Designing a minibinder for a Mor transcription activator family protein

The target is a Mor transcription activator family protein from Ectothiorhodospiraceae: MMAQRSSSMACALADHIGHTATVRLLRAYGGRRLYIPVTIAPDHPIAAAIGYRACEPLAQRWGGKRLDIPADQTAILNMRNRLIVDQYLGGEPVRSLARRYGLSPRMIRKVLDAVGARGGGA

The starting minibinder: MSASERTLLAWIERMDAALDGAEKPSAAELREVFEAARREISSEESMAIFLILLHSAIEKRIRTASDEERPALEALKDSVLQALFHPDEEARRQ

Predicted starting complex, target first:
Amino acid sequence: MMAQRSSSMACALADHIGHTATVRLLRAYGGRRLYIPVTIAPDHPIAAAIGYRACEPLAQRWGGKRLDIPADQTAILNMRNRLIVDQYLGGEPVRSLARRYGLSPRMIRKVLDAVGARGGGA
Amino acid sequence: MSASERTLLAWIERMDAALDGAEKPSAAELREVFEAARREISSEESMAIFLILLHSAIEKRIRTASDEERPALEALKDSVLQALFHPDEEARRQ
């Protein structure tokens, strides 16, 4: 089964709870694994952090699950790597990507290999 | 809540106001938000979060952009990318 890899957790959160609540969640819980109750009480720390209104859509999407809330650096790296993969598949050569992202060509190839994006010369 | 955090949330709210307007935001409106936020957000961490979310919003906007508007939105997306991954390059472009 092919896993969907098109969005980061930060972007997925923003799609469901909005940008403001996402920022609050990242600042309060970044770098932690957070359990999302199926029902979030008004006095729950999550409600205090992101506002009670955002708790309903959060619980609707992720209730009963544990989320790995990205740290700032993890969110940056996830975005960088997604863009590298997308741009490579769109035809950008490894050397151009290395210059664009300030990485070695070896590191670009590692990013691509981790998701199987580098075809054998097609 | 720190002053840096307050500033980030204020700029997120400005971005949302542009995105939630009665009509789809123009490239010029989004560029004004981008340029102003770059001047006022001083924390590197806060700036990175803002730019990640702005980049995602611009990508979504491009999907529905007209042929006329798309080049300006693509140019803005590139500016956001440069600010996020090459901050020193922006400082050197006098």

All structures and binding effects here are predictions, not measurements.

What does I12A/I49M/L53M do to the starting binder? It underperforms badly in silico. The binder docks differently: residue 12 leaves target His19, Thr20 and Val23 for Arg100, residue 49 leaves target Arg27 and Asp72 for His19 and Leu83, and residue 53 moves from target His19 to Arg100 and Tyr101. The start remains the parent sequence, the best so far, on which the next step builds.

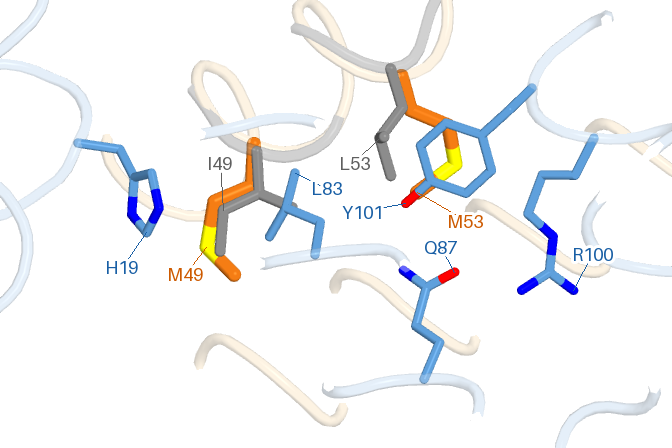
L53M and I49M near target His19, Leu83 and Tyr101, with old side chains gray, new ones orange and target residues blue. Here and below, any dashes link polar atoms that lie close in one sampled model; some don't hold up in repeat predictions, and the text doesn't count them.

How does H55E/L84Y/F85Y fare? The modelled interface deteriorates sharply, leaving no reliable pose. Binder His55 and Leu84 lie against target Met79, and Phe85 against target Arg80 and Tyr101. A charge and added hydroxyls may suit these largely nonpolar contacts poorly.

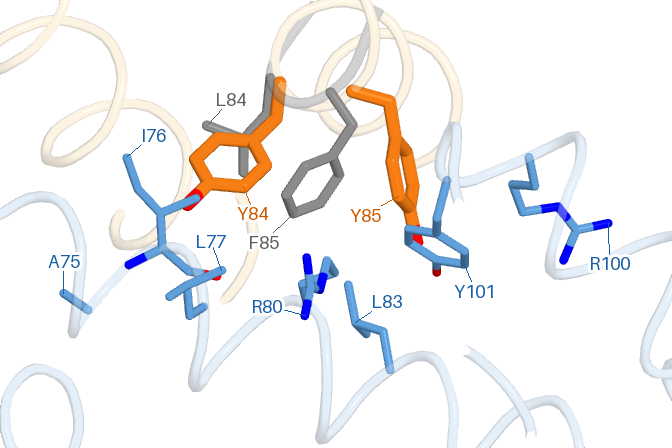
F85Y and L84Y near target Ile76, Arg80 and Tyr101.

What follows from E45W/I49F/L81M? The variant heavily underperforms in silico, and its placement is uncertain. Tryptophan cannot keep binder Glu45's salt bridge to target Arg27, and phenylalanine may crowd the neighboring site of Ile49. Leu81, on target Arg100 and Tyr101, changes too, so the cause is unresolved.

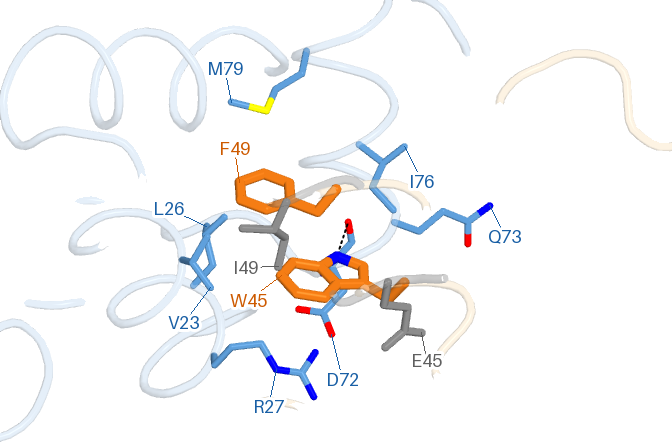
E45W and I49F near target Arg27, Asp72 and Ile76.

And I49Y/I52F/L81Y? The modelled interface deteriorates severely, with no dependable docking. Each substitution puts a ring in place of an aliphatic side chain. Binder Ile52 nestles against target Ala75, Ile76 and Met79, where room may be limited.

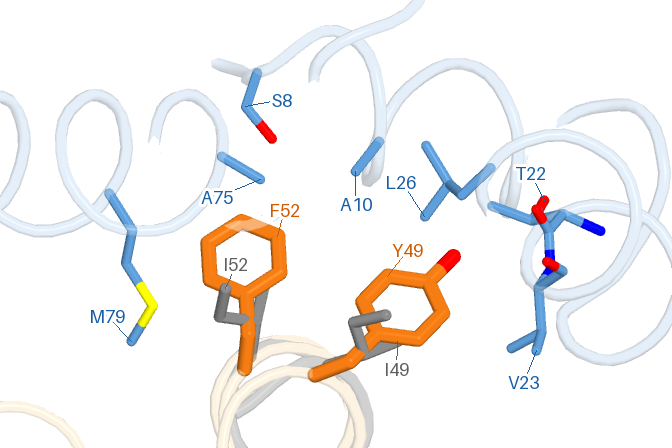
I49Y and I52F near target Leu26, Ala75 and Met79.

What is the effect of S46T/E59Q/L81R? It underperforms by a wide margin in silico and finds no clear pose. Binder Ser46 hydrogen-bonds to target Arg27 in the parent sequence. Neutralizing Glu59 removes a salt bridge to target Arg82, while arginine at 81 could be repelled by target Arg100.

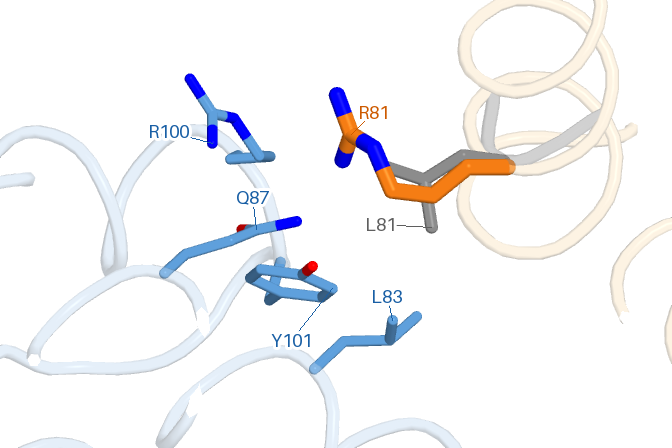
L81R near target Leu83, Arg100 and Tyr101.

Where does S46T/E59D/K60Q/F85L lead? The modelled interface deteriorates greatly, and the pose is unresolved. Glutamine lacks the charge that pairs binder Lys60 with target Asp15, aspartate shortens the reach toward target Arg82, and leucine removes the ring beside target Tyr101. Any of these could contribute.

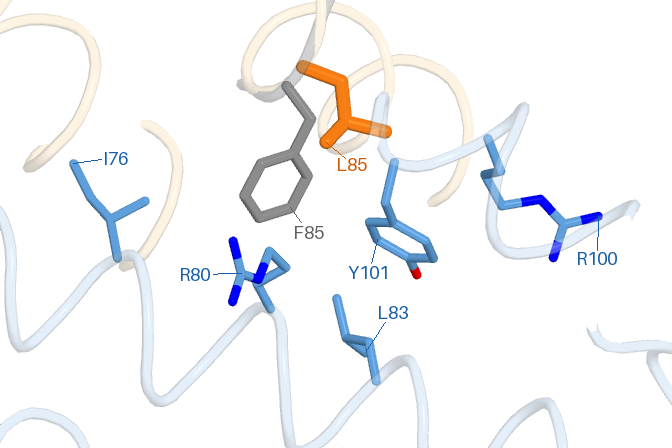
F85L near target Arg80, Arg100 and Tyr101.

How does M15L/I49M/L53M/L81I compare? It strongly outperforms in silico and becomes the parent sequence. Binder Met49 keeps target Arg27 and trades Asp72 for Val23 and Leu26, while Met53 extends from target His19 to Thr22 and Val23. Flexible methionines plausibly mold to this surface. Residue 15 lets go of target His19, and residue 81 shifts to target Leu83. Binder Glu5 and Glu13 gain salt bridges to target Arg27 and Arg24, though Lys60 loses its own. Both methionines also appear in the first step, so their effect evidently depends on the accompanying substitutions.

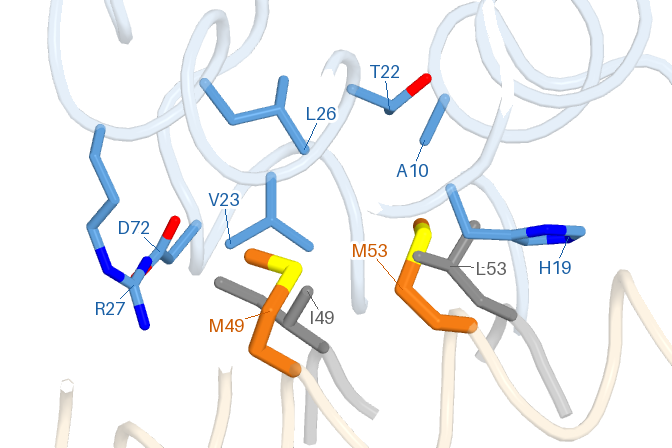
I49M and L53M near target His19, Val23, Leu26 and Arg27.

What happens with L9K/L19H/M53Q? The modelled interface deteriorates drastically, and no pose is trustworthy. Binder Leu9 and Met53 both cover target Val23, and Leu19 grazes target His19. Polar replacements probably weaken that packing, and Lys9 would bring positive charge near target Arg24.

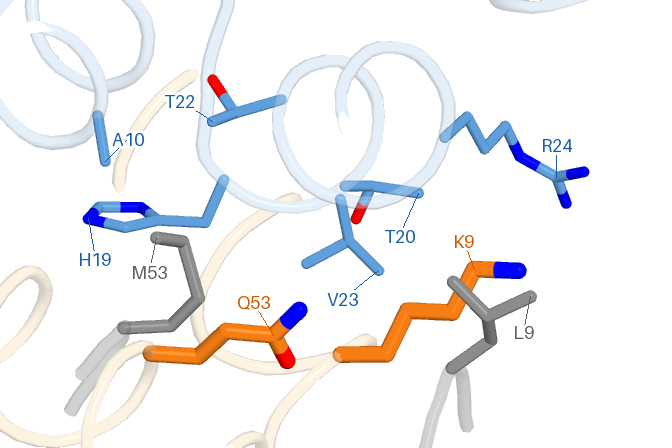
M53Q and L9K near target His19, Val23 and Arg24.

What comes of I12A/H55A/K77R? The modelled interface improves, and these substitutions are kept. Binder Ala12 retains target His19 and Thr20 but gives up Val23, which binder Leu8 now touches. Residue 55 leaves target Met79 and only brushes Leu83. Arg77 newly reaches target Gln87, despite the like charge of target Arg100 nearby. Smaller side chains may let the helices settle: the pose shifts, and binder Glu13 gains a backbone hydrogen bond to target Thr20 while losing its salt bridge. I12A also belongs to the first step, again suggesting that context matters.

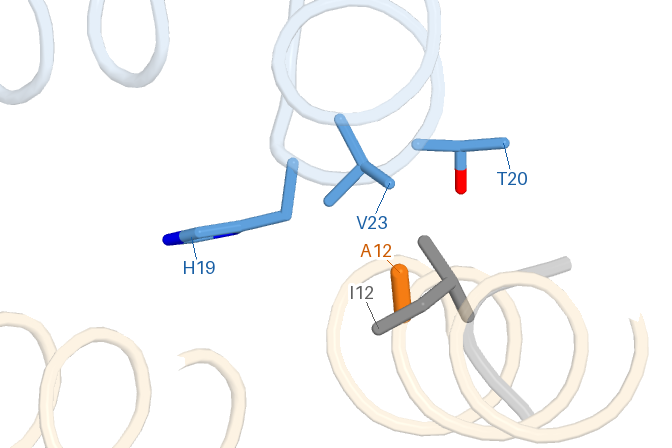
I12A near target His19, Thr20 and Val23.

What about M49I/E59Q/E74L? The modelled interface is essentially unchanged, and the parent sequence stays. Binder Ile49 holds target Asp72 and Ile76 but loses Leu26. Gln59 preserves glutamate's hydrogen bond to target Gln87, suggesting that charge is dispensable there in this pose. Residue 74 makes no lasting contact either way.

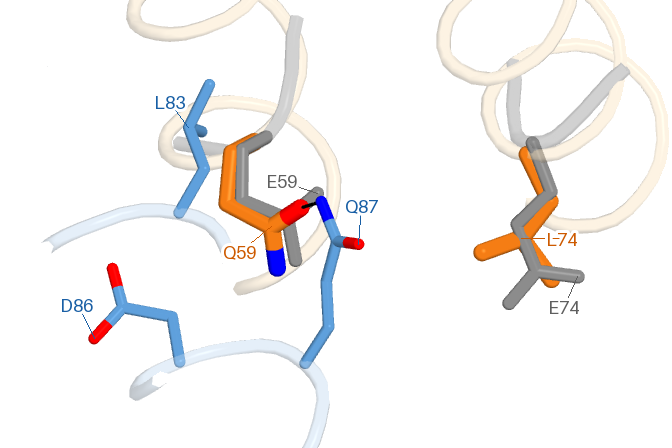
E59Q and E74L with target Leu83, Asp86 and Gln87.

How does the binder respond to L9R/L15I/K60I? It underperforms steeply in silico, without a credible pose. In the parent sequence, binder Leu15 now touches target His19, and Lys60 again pairs with target Asp15. Isoleucine removes that salt bridge, and Arg9, like lysine earlier, may be repelled by target Arg24.

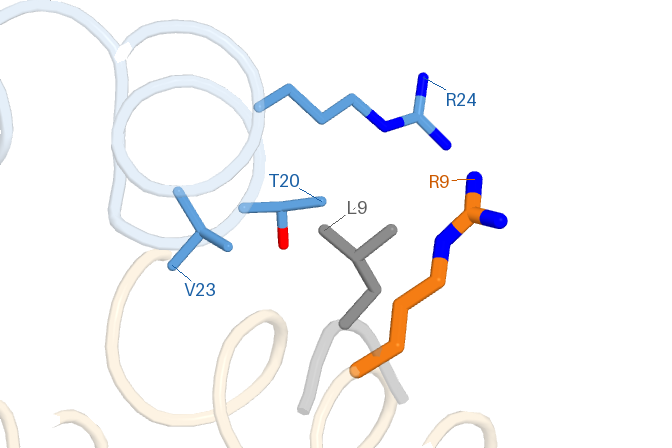
L9R near target Thr20, Val23 and Arg24.

What does E13K/M49W/E59D bring? The modelled interface deteriorates so far that docking is uncertain. Tryptophan may be too bulky for binder Met49's site among target Leu26, Asp72 and Ile76. Lys13 reverses a charge near target Arg24, and Asp59 may fall short of target Gln87.

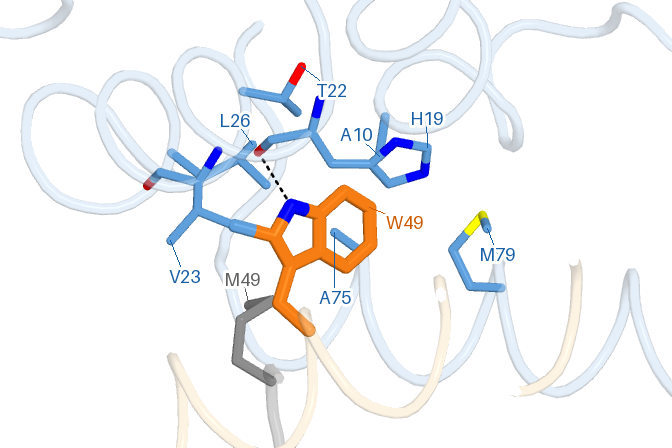
M49W near target Val23, Leu26 and Met79.

What is the result of A18L/Q82L/H86N? The variant outperforms in silico and takes over as parent sequence. Binder Leu82 gains packing on target Arg100, whose long aliphatic stem can suit leucine. Asn86 keeps histidine's hydrogen bond to the backbone of target Arg99, drops the one to Arg100 and touches Gly102. Binder Asp78 and Glu89 also come to rest on these arginines. Residue 18 stays off the target, so contacts reveal no role for it.

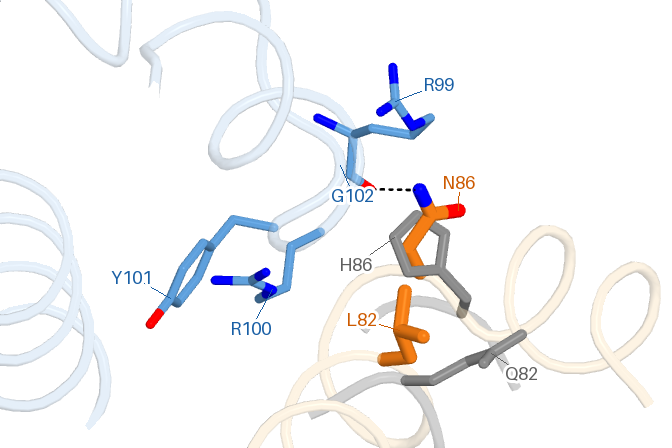
H86N and Q82L near target Arg99, Arg100 and Gly102.

How does E5M/R77Q/F85D turn out? It underperforms in silico. Binder Met5 still touches target Arg27 but cannot form the salt bridge, and Gln77 only skims target Leu83 and Gln87. Asp85 keeps target Tyr101 but loses Arg80, while binder Asp78 and Leu82 slip off target Arg100. These losses seem to outweigh relieving the like-charge contact at 77.

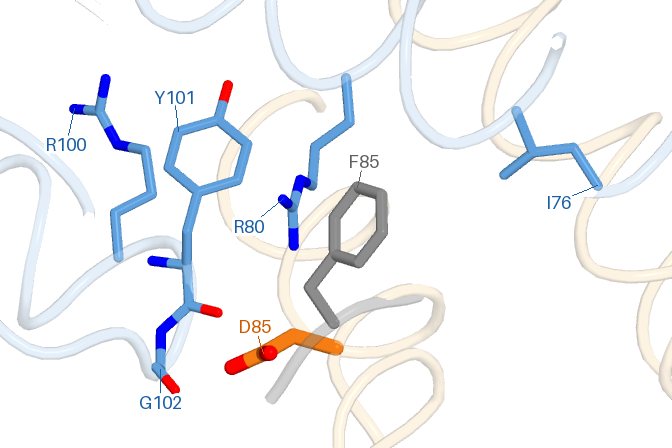
F85D near target Arg80, Arg100 and Tyr101.

What about A12K/S56P/E59S/R93Q? The modelled interface deteriorates dramatically, with no settled pose. Lysine may overfill binder Ala12's place against target His19 and Thr20, proline at 56 may distort the binder's third helix, and Ser59 probably cannot reach target Gln87. Removing binder Arg93's charge near target Arg99 does not compensate.

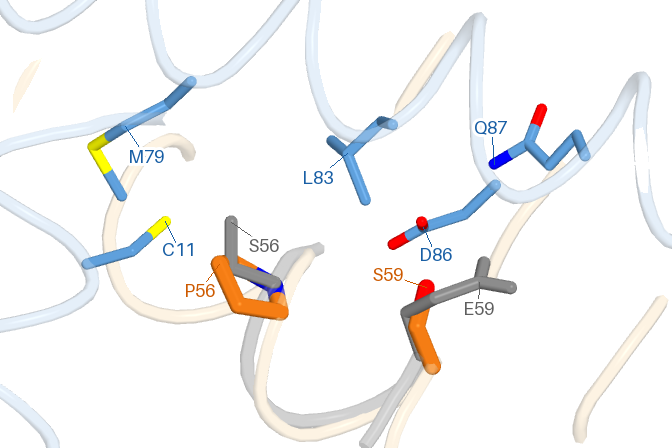
E59S and S56P near target Met79, Leu83 and Gln87.

How does R63A/D78E/I81Y perform? It greatly underperforms in silico. Binder residues 63 and 78 lose their salt bridges to target Asp86 and Arg100, respectively, even though Glu78 keeps its charge. Tyr81 gains target Leu83 and a hydrogen bond to Gln87 but leaves Tyr101. Its ring may nudge the binder aside, since binder Ile52 also loses target Ile76.

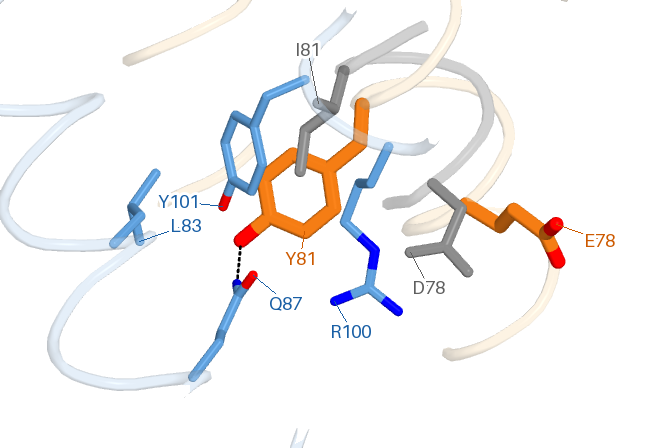
I81Y and D78E near target Gln87, Arg100 and Tyr101.

What happens with A12T/D16H/A48Y/E89L? The modelled interface deteriorates profoundly, and the binder cannot be placed reliably. Binder Asp16 hydrogen-bonds to the backbone and side chains of target His19 and Thr20, a network histidine is unlikely to reproduce. Binder Ala12 lies alongside, Ala48 grazes target Ile76 and Glu89 rests on target Arg99, so those substitutions may contribute too.

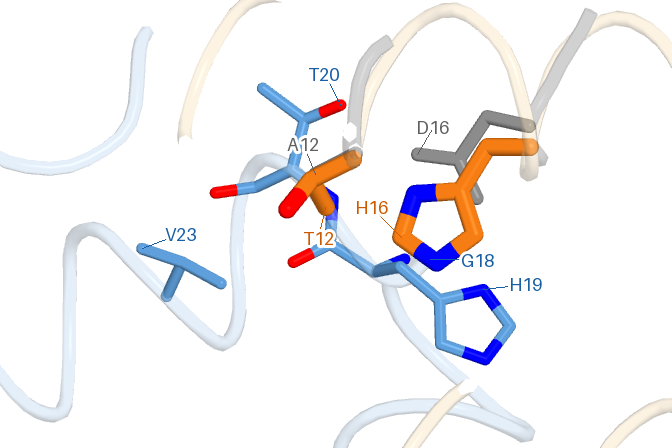
D16H and A12T near target Gly18, His19 and Thr20.

The best design, which far outperforms the start in silico, combines M15L/I49M/L53M/L81I, I12A/H55A/K77R and A18L/Q82L/H86N: MSASERTLLAWAERLDALLDGAEKPSAAELREVFEAARREISSEESMAMFLIMLASAIEKRIRTASDEERPALEALRDSVILALFNPDEEARRQ

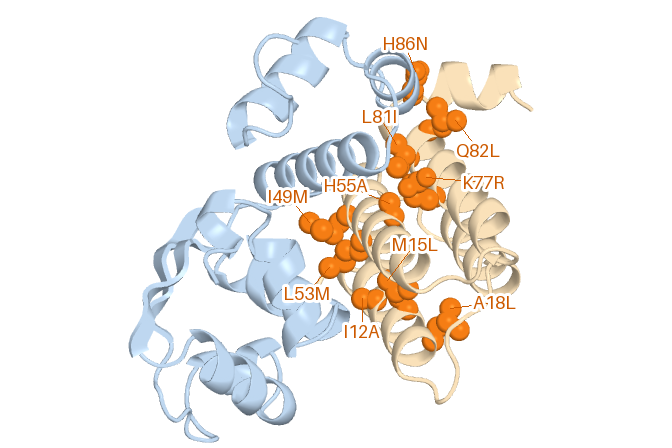
The final complex, with the target pale blue, the binder pale orange and side chains that differ from the start as orange spheres.

Since substitutions always come in groups, individual preferences are inferences. Around target His19, Thr20 and Val23, the predictions favor hydrogen-bonding aspartate at binder position 16, leucine at 9, methionine at 53 and, in the final pose, alanine at 12. Along target Leu26, Ile76 and Met79, they favor aliphatic side chains: methionine or isoleucine at 49 and isoleucine at 52. Near target Arg99 to Gly102, they favor nonpolar Ile81, Leu82 and Phe85, with Asn86 bonding to the backbone.

The favored design also pairs binder Glu5, Lys60, Arg63 and Asp78 with target Arg27, Asp15, Asp86 and Arg100, respectively, and reaches target Gln87 with a long polar side chain at 59. The predictions argue against aromatic rings at binder positions 49, 52 and 81, positive charge at 9, shorter side chains at 59, and stripping away those salt bridges.